User: The target is ubiquitin-like protein 5: MRHGYGSAEDNNTRHRFYGDEHRELSRRFQLVKKIHQSWATFNYTMIEVICNDRLGKKVRVKCNSEDTIGDLKKLIAAQTGTRYDKIVLKKWYTIFKDHVSLGDYEIHDGMNLELYYQ

The starting nanobody, numbered sequentially, is: QVQLVESGGGLVQAGGSLRLSCAASRYTFGWNSMAWFRRAPGKEREFVAAIVWSSGVTYYADSVKGRFTISRDHAKNTVSLQMNSLRPEDTAVYYCAIHVTEPDDSTERRRVYWGQGTRVTVSA

The predicted pose of the binder on its target:
Amino acid sequence: MRHGYGSAEDNNTRHRFYGDEHRELSRRFQLVKKIHQSWATFNYTMIEVICNDRLGKKVRVKCNSEDTIGDLKKLIAAQTGTRYDKIVLKKWYTIFKDHVSLGDYEIHDGMNLELYYQ
Amino acid sequence: QVQLVESGGGLVQAGGSLRLSCAASRYTFGWNSMAWFRRAPGKEREFVAAIVWSSGVTYYADSVKGRFTISRDHAKNTVSLQMNSLRPEDTAVYYCAIHVTEPDDSTERRRVYWGQGTRVTVSA
Repeated sequence: MRHGYGSAEDNNTRHRFYGDEHRELSRRFQLVKKIHQSWATFNYTMIEVICNDRLGKKVRVKCNSEDTIGDLKKLIAAQTGTRYDKIVLKKWYTIFKDHVSLGDYEIHDGMNLELYYQ
Repeated sequence: QVQLVESGGGLVQAGGSLRLSCAASRYTFGWNSMAWFRRAPGKEREFVAAIVWSSGVTYYADSVKGRFTISRDHAKNTVSLQMNSLRPEDTAVYYCAIHVTEPDDSTERRRVYWGQGTRVTVSA
């Protein structure tokens, strides 16, 4: 029987087909596990932040604890039609810096932030 | 920036069916997966189902396997969740999410965008 030609030629050909299918199924199972673990990680970090402007209007944003303040400003900008680089976020004495994560500032689900425009 | 709009929630009797839909506002690059999560009153948010946009590979939480089916429609840029054989414990706010890897000038980052949620109530 010829080497590597046709699907029903010999045991070497059958073994290669079987091995390829087994390898593809194993790879598919590993991909599914990787996707599951990726989403399970994010399931624990979703928060809603309430951004209050000087006129008393509230911008409610669903985001991730792992997002940066810069990421949050971009989400606010998308909702309000403003420029993200004109947004200042603060709470009491703290003006939040763009590169720091919400989690690092201990911003939690339901927290109110002050929203200002430059 | 991706915005997600969910629809299809409502009140249904146990054993019934509902179909949720999630529309994304624009096309994104990279290896995207979309998922449904749910949050029952007084409980933490839990994973329901996910689909890889390009390949169609799916994954389900054990509690919904065989009852729920996630699917995508490339033409409509939507992901749907068909929920059959509904039970009272399926009562929750259901959230659509997308996990996107976006090109970035300085650092490639994976981001998750969330929808507003749609309420599903399953009565006994």

Model: All structures and mutation effects here are inferred from computed predictions, not measured.

User: What do Y59->T and A97->K do to the binder?

Model: Predicted binding is weaker, so the starting design remains the parent. Y59 in CDR2 rests against target V32 and hydrogen-bonds to target H36, while A97 in CDR3 touches target W39. Threonine may lack the reach and lysine may crowd the tryptophan, but there is no reliable pose to show it.

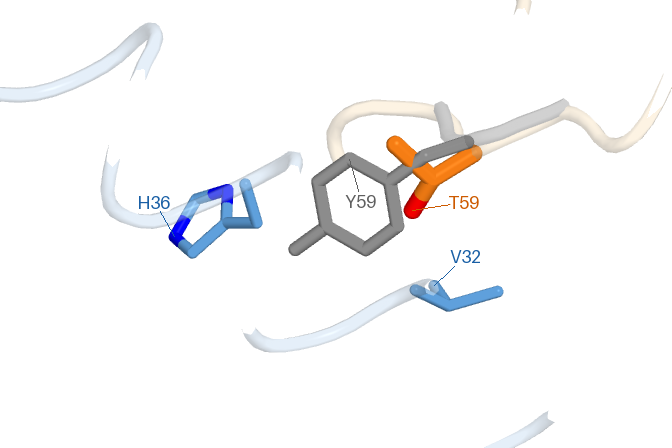
Y59->T overlaid on the parent's pose, with the old side chain gray, the new one orange, and target V32 and H36 blue. Dashes in these pictures mark polar contacts in a single prediction; the description keeps to bonds found in a majority of the models.

User: What about Y59->N with H99->F?

Model: This candidate also has weaker predicted binding and cannot be placed confidently. The parent's H99, in CDR3, lies against target W39 and F42 and hydrogen-bonds to target S38, a bond that phenylalanine's side chain cannot make.

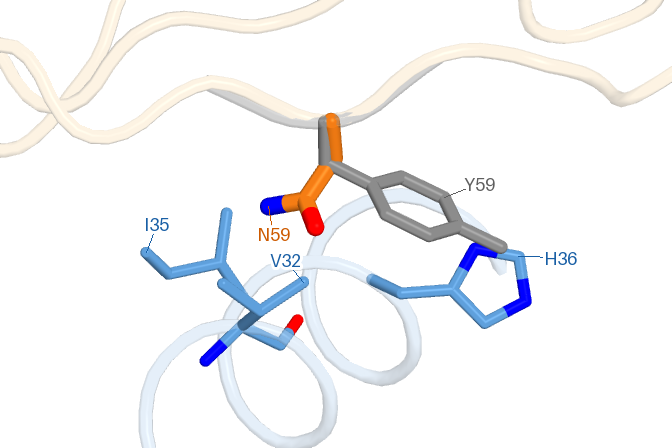
Y59->N on the parent's pose, beside target V32, I35 and H36.

User: And Y59->W with Y113->H?

Model: Binding is predicted to be weaker. Y113 in CDR3 touches target L75, and the smaller, more polar histidine may suit that leucine less well. With no dependable pose, the bulkier ring at 59 is just as plausible a cause.

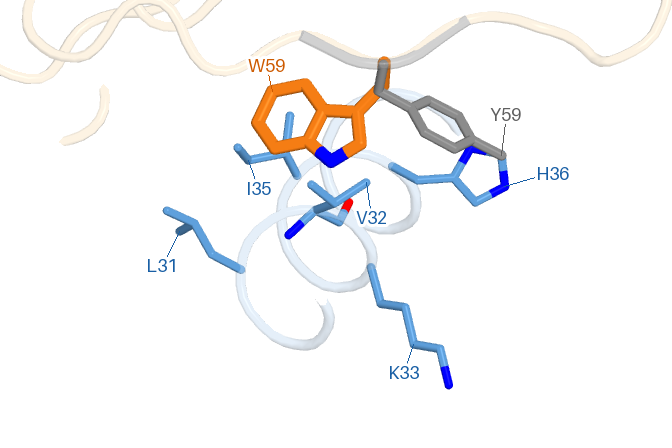
Y59->W on the parent's pose, near target V32, I35 and H36.

User: How do M34->F and A35->Y in CDR1 fare?

Model: They weaken predicted binding. The parent's M34 only grazes target W39, whereas A35 sits against it. Tyrosine may not fit where a methyl group does, though the candidate's placement is uncertain.

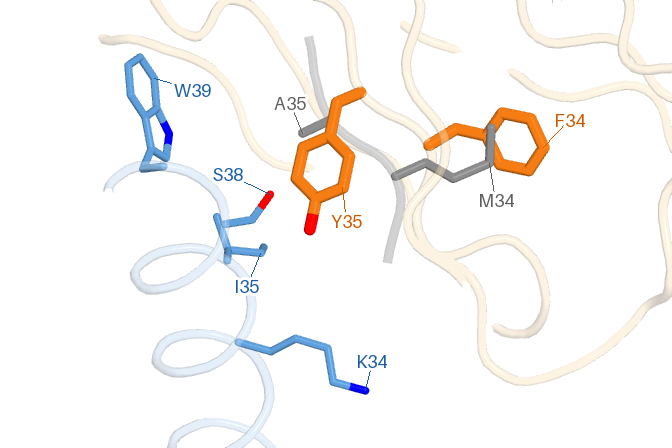
A35->Y and M34->F with target K34, I35, S38 and W39.

User: What happens with W31->I and V112->L?

Model: Predicted binding is stronger, and this candidate becomes the parent. In CDR1, W31 only brushes target L31, and I31 makes no consistent contact. In CDR3, L112 keeps valine's packing against target W39 and F42 and its backbone hydrogen bond to target N64, and now packs against N64 too.

In the framework, R45 gains a hydrogen bond to target N43 and W114 reaches target F42. Binder R39 loses its salt bridge to target D109, and H99 its bond to target S38. Leucine may fill the hydrophobic patch better, but either mutation could contribute.

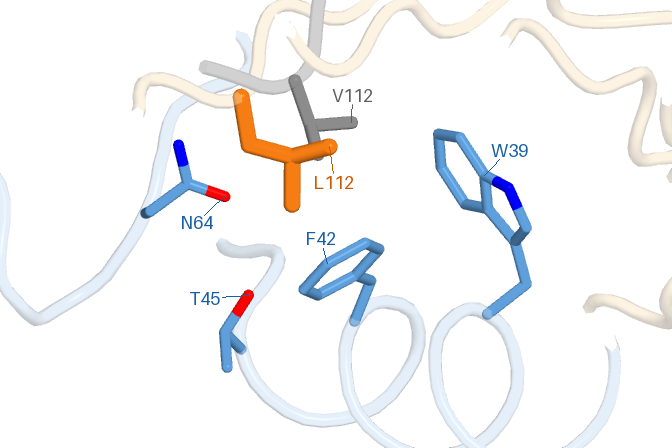
V112->L with target W39, F42, T45 and N64.

User: From that parent, what do S33->W and Y59->M give?

Model: Much weaker predicted binding, with no trustworthy pose. S33 in CDR1 hydrogen-bonds to target W39, as Y59 does to target H36. Two largely nonpolar replacements may cost both bonds.

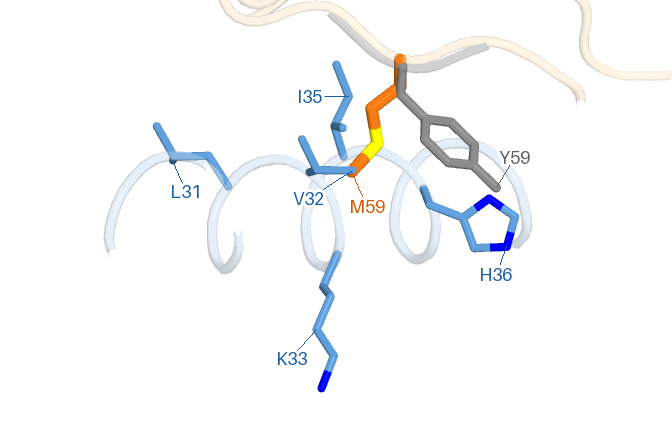
Y59->M on the parent's pose, near target V32, I35 and H36.

User: How about A50->F with H99->W?

Model: Predicted binding is far weaker. Both A50 in CDR2 and H99 touch target W39 in the parent. Larger rings could crowd it, although the modelled complex is too uncertain to confirm that.

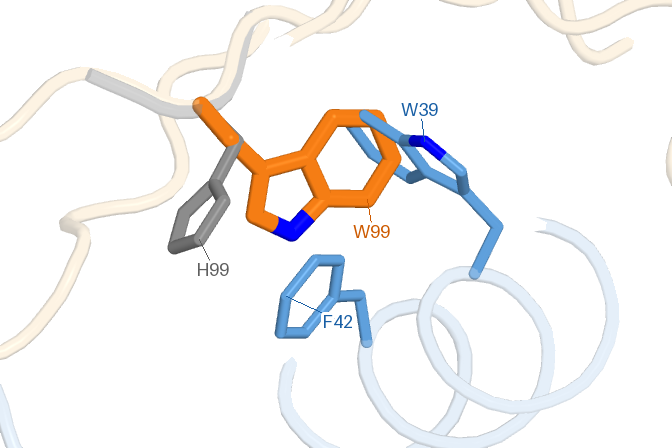
H99->W on the parent's pose, with target W39 and F42.

User: And S33->M with R111->H?

Model: The pair greatly weakens predicted binding and leaves the pose unresolved. R111 in CDR3 forms a salt bridge with target D71, which a mostly neutral histidine is unlikely to keep. Methionine also lacks the hydroxyl that serine offers target W39.

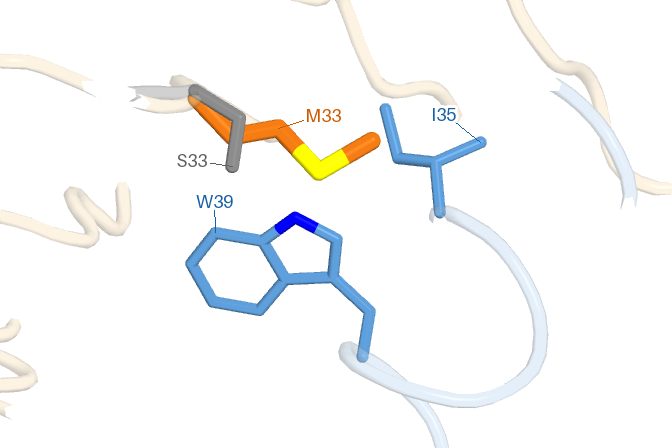
S33->M on the parent's pose, with target I35 and W39.

User: What do S33->E and Y59->H do?

Model: Predicted binding is about the same, so the parent stays. E33 keeps the hydrogen bond to target W39 and adds packing there. H59 retains tyrosine's contacts with target V32 and H36, including the hydrogen bond, and adds target I35, while binder V57 loses target L31. Both positions seem to tolerate substitutes that preserve their hydrogen bonds.

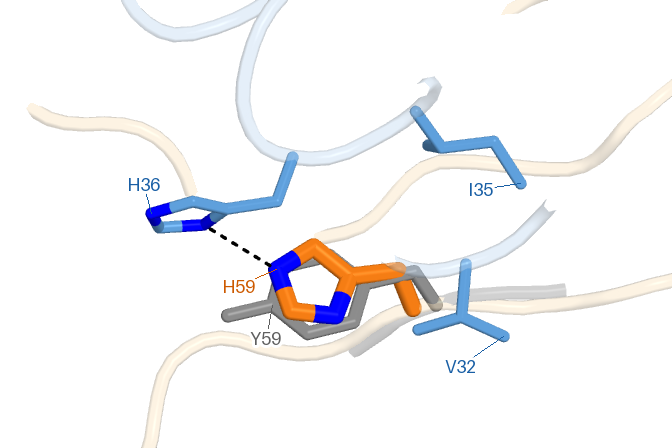
Y59->H with target V32, I35 and H36.

User: What about S33->R with I51->Y?

Model: Binding is predicted to be much weaker, and no reliable pose emerges. Arginine may fail to reproduce serine's bond to target W39. I51 in CDR2 has no regular target contact, so any effect there may be indirect.

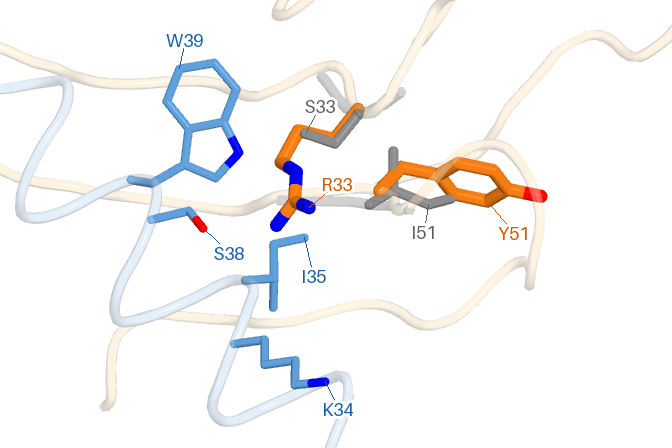
S33->R and I51->Y on the parent's pose, with target K34, I35, S38 and W39.

User: How do H99->R and L112->V compare with the parent?

Model: They give far weaker predicted binding. Both parent residues lie against target W39 and F42, so adding a charge and shortening the leucine may disturb the same aromatic patch. The new contacts cannot be assigned confidently.

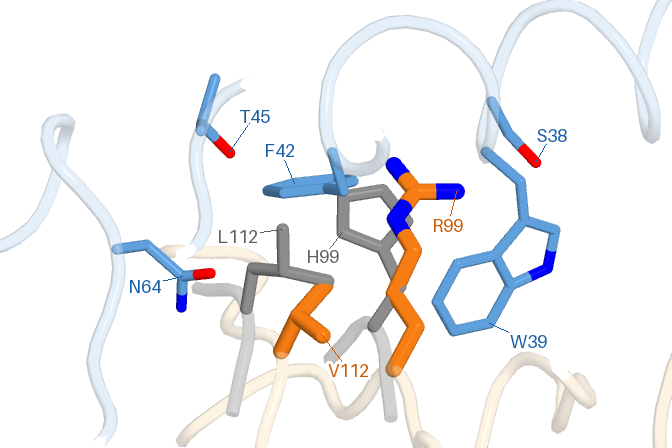
L112->V and H99->R with target S38, W39, F42, T45 and N64.

User: And V57->I with R111->S?

Model: Predicted binding is much weaker, without a settled pose. V57 in CDR2 touches target L31, and isoleucine is a modest change. Serine cannot replace R111's salt bridge to target D71, which seems the likelier cause, though the two effects are not separated.

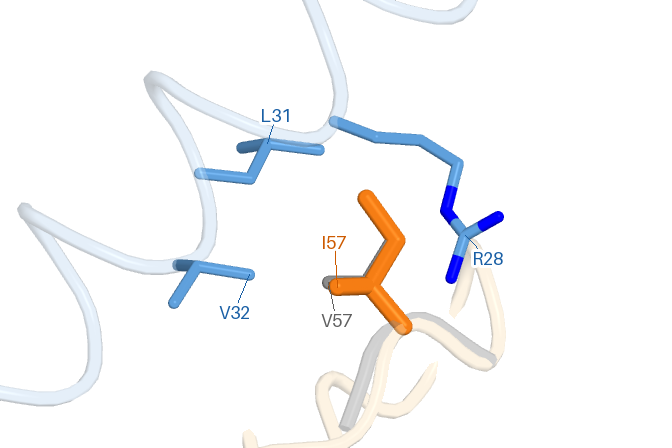
V57->I on the parent's pose, with target R28, L31 and V32.

User: What comes of V52->D and D104->L?

Model: Predicted binding is far stronger, and both mutations pass into the new parent. In CDR2, V52 packs against target I35, which D52 only skims. In CDR3, D104 has no stable contact, whereas L104 rests against target D71.

The framework contacts rearrange too: F37 trades target W39 and N43 for F42 and M46, R45 gains target F42, and Q1 leaves target K74. Replacing a negative charge with a packing group near the acidic D71 may help, but neither mutation is tested alone.

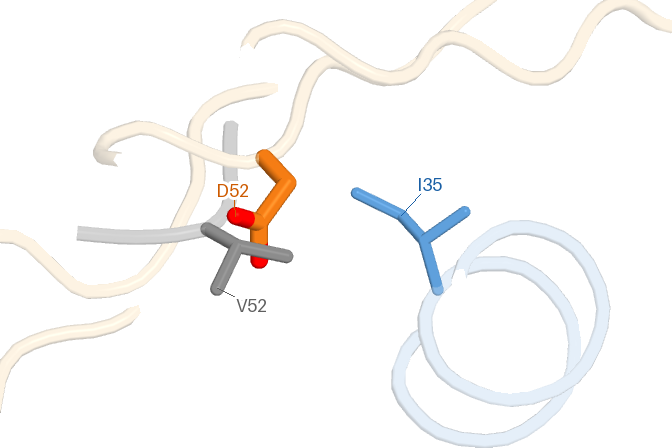
V52->D with target I35.

User: On this parent, what do H99->E and R111->Y do?

Model: They make predicted binding much weaker. H99 touches target S38 and W39, but E99 keeps only W39. In this parent R111 pairs with target D67, and Y111 finds no lasting partner. Binder R45 and F47 also lose packing against target F42, so the cost may extend beyond the salt bridge.

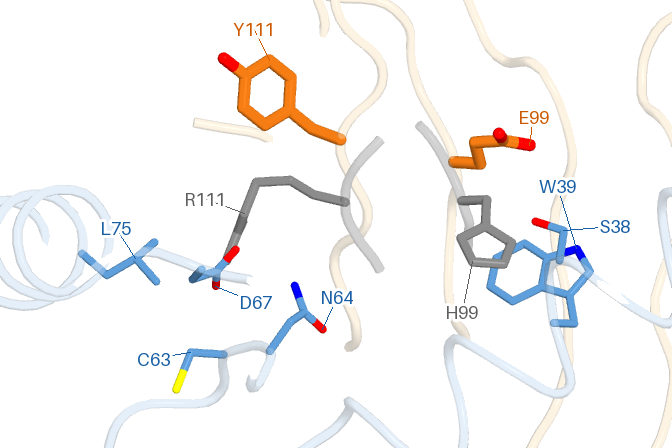
H99->E and R111->Y with target S38, W39, N64 and D67.

User: What about H99->V with L112->V?

Model: Predicted binding is far weaker here too. V99 touches target W39 and F42 instead of S38 and W39. L112 spans target W39, F42, T45 and M46, while V112 keeps the backbone bond to target N64 but loses T45 and M46. The binder shifts, and its F37 leaves target F42 and M46. Valine's shorter reach may contribute.

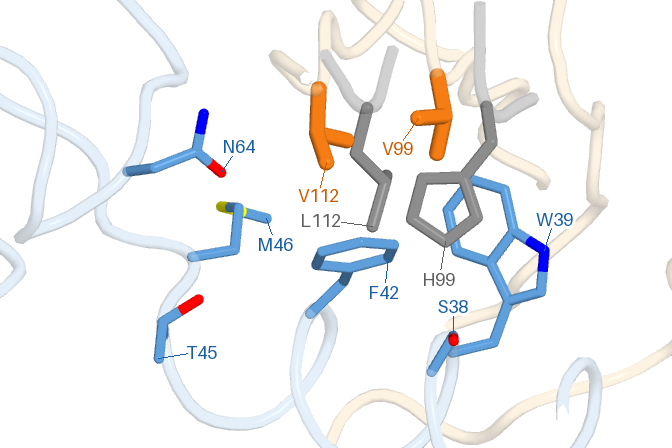
L112->V and H99->V with target S38, W39, F42, T45, M46 and N64.

User: And V57->L with L112->Y?

Model: The result is weaker predicted binding. L57 adds target R28 to valine's contacts with target L31 and V32. Y112 still touches target W39 and F42 and gains hydrogen bonds to target S38, but gives up target T45, M46 and the bond to N64 as the pose moves. The new contacts apparently do not repay those losses.

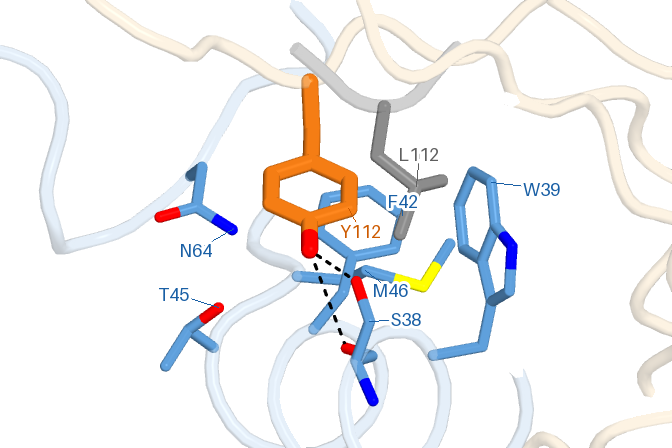
L112->Y with target S38, W39, F42, T45, M46 and N64.

User: How do L104->N and R109->Y fare?

Model: Binding is predicted to be much weaker. N104 loses leucine's contact with target D71. R109 in CDR3 forms a salt bridge with that aspartate and hydrogen-bonds to the backbone of target E66, whereas Y109 scarcely reaches D71. Together the mutations probably loosen CDR3's hold on this acidic patch.

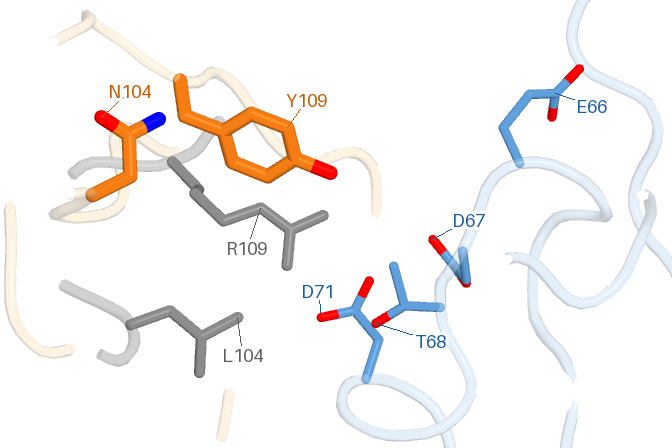
R109->Y and L104->N with target E66, D67, T68 and D71.

User: Which design ranks highest overall?

Model: The one carrying W31->I, V52->D, D104->L and V112->L, whose predicted binding is far stronger than the starting design's: QVQLVESGGGLVQAGGSLRLSCAASRYTFGINSMAWFRRAPGKEREFVAAIDWSSGVTYYADSVKGRFTISRDHAKNTVSLQMNSLRPEDTAVYYCAIHVTEPLDSTERRRLYWGQGTRVTVSA

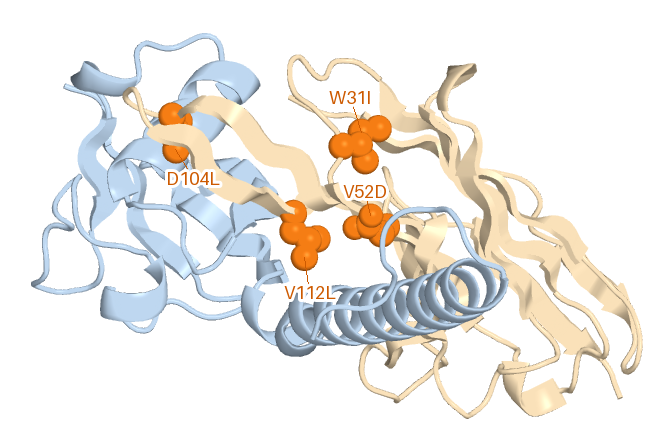
The final complex, with the target pale blue, the binder pale orange and the mutated side chains as orange spheres.

User: What does this target want from a binder?

Model: The predictions favor close hydrophobic packing around target W39, F42 and M46. The binder supplies small alanines at 35, 50 and 97, histidine at 99 and leucine at 112, whose backbone bonds to target N64. Framework F37, R45, F47 and W114 extend this surface, with R45 also hydrogen-bonding to target N43 and the M46 backbone.

They also favor hydrogen-bonding side chains at binder 33 and 59 for target W39 and H36, with serine and tyrosine about as good as glutamate and histidine together. Facing the acidic patch, they prefer arginines at 109 and 111 for target D71 and D67, alongside leucine at 104.

The changes to avoid appear to be bulk at the three alanines, replacement of H99, valine or tyrosine at 112, and loss of either CDR3 arginine facing that patch. Because every candidate changes two residues, each single-position preference remains an inference.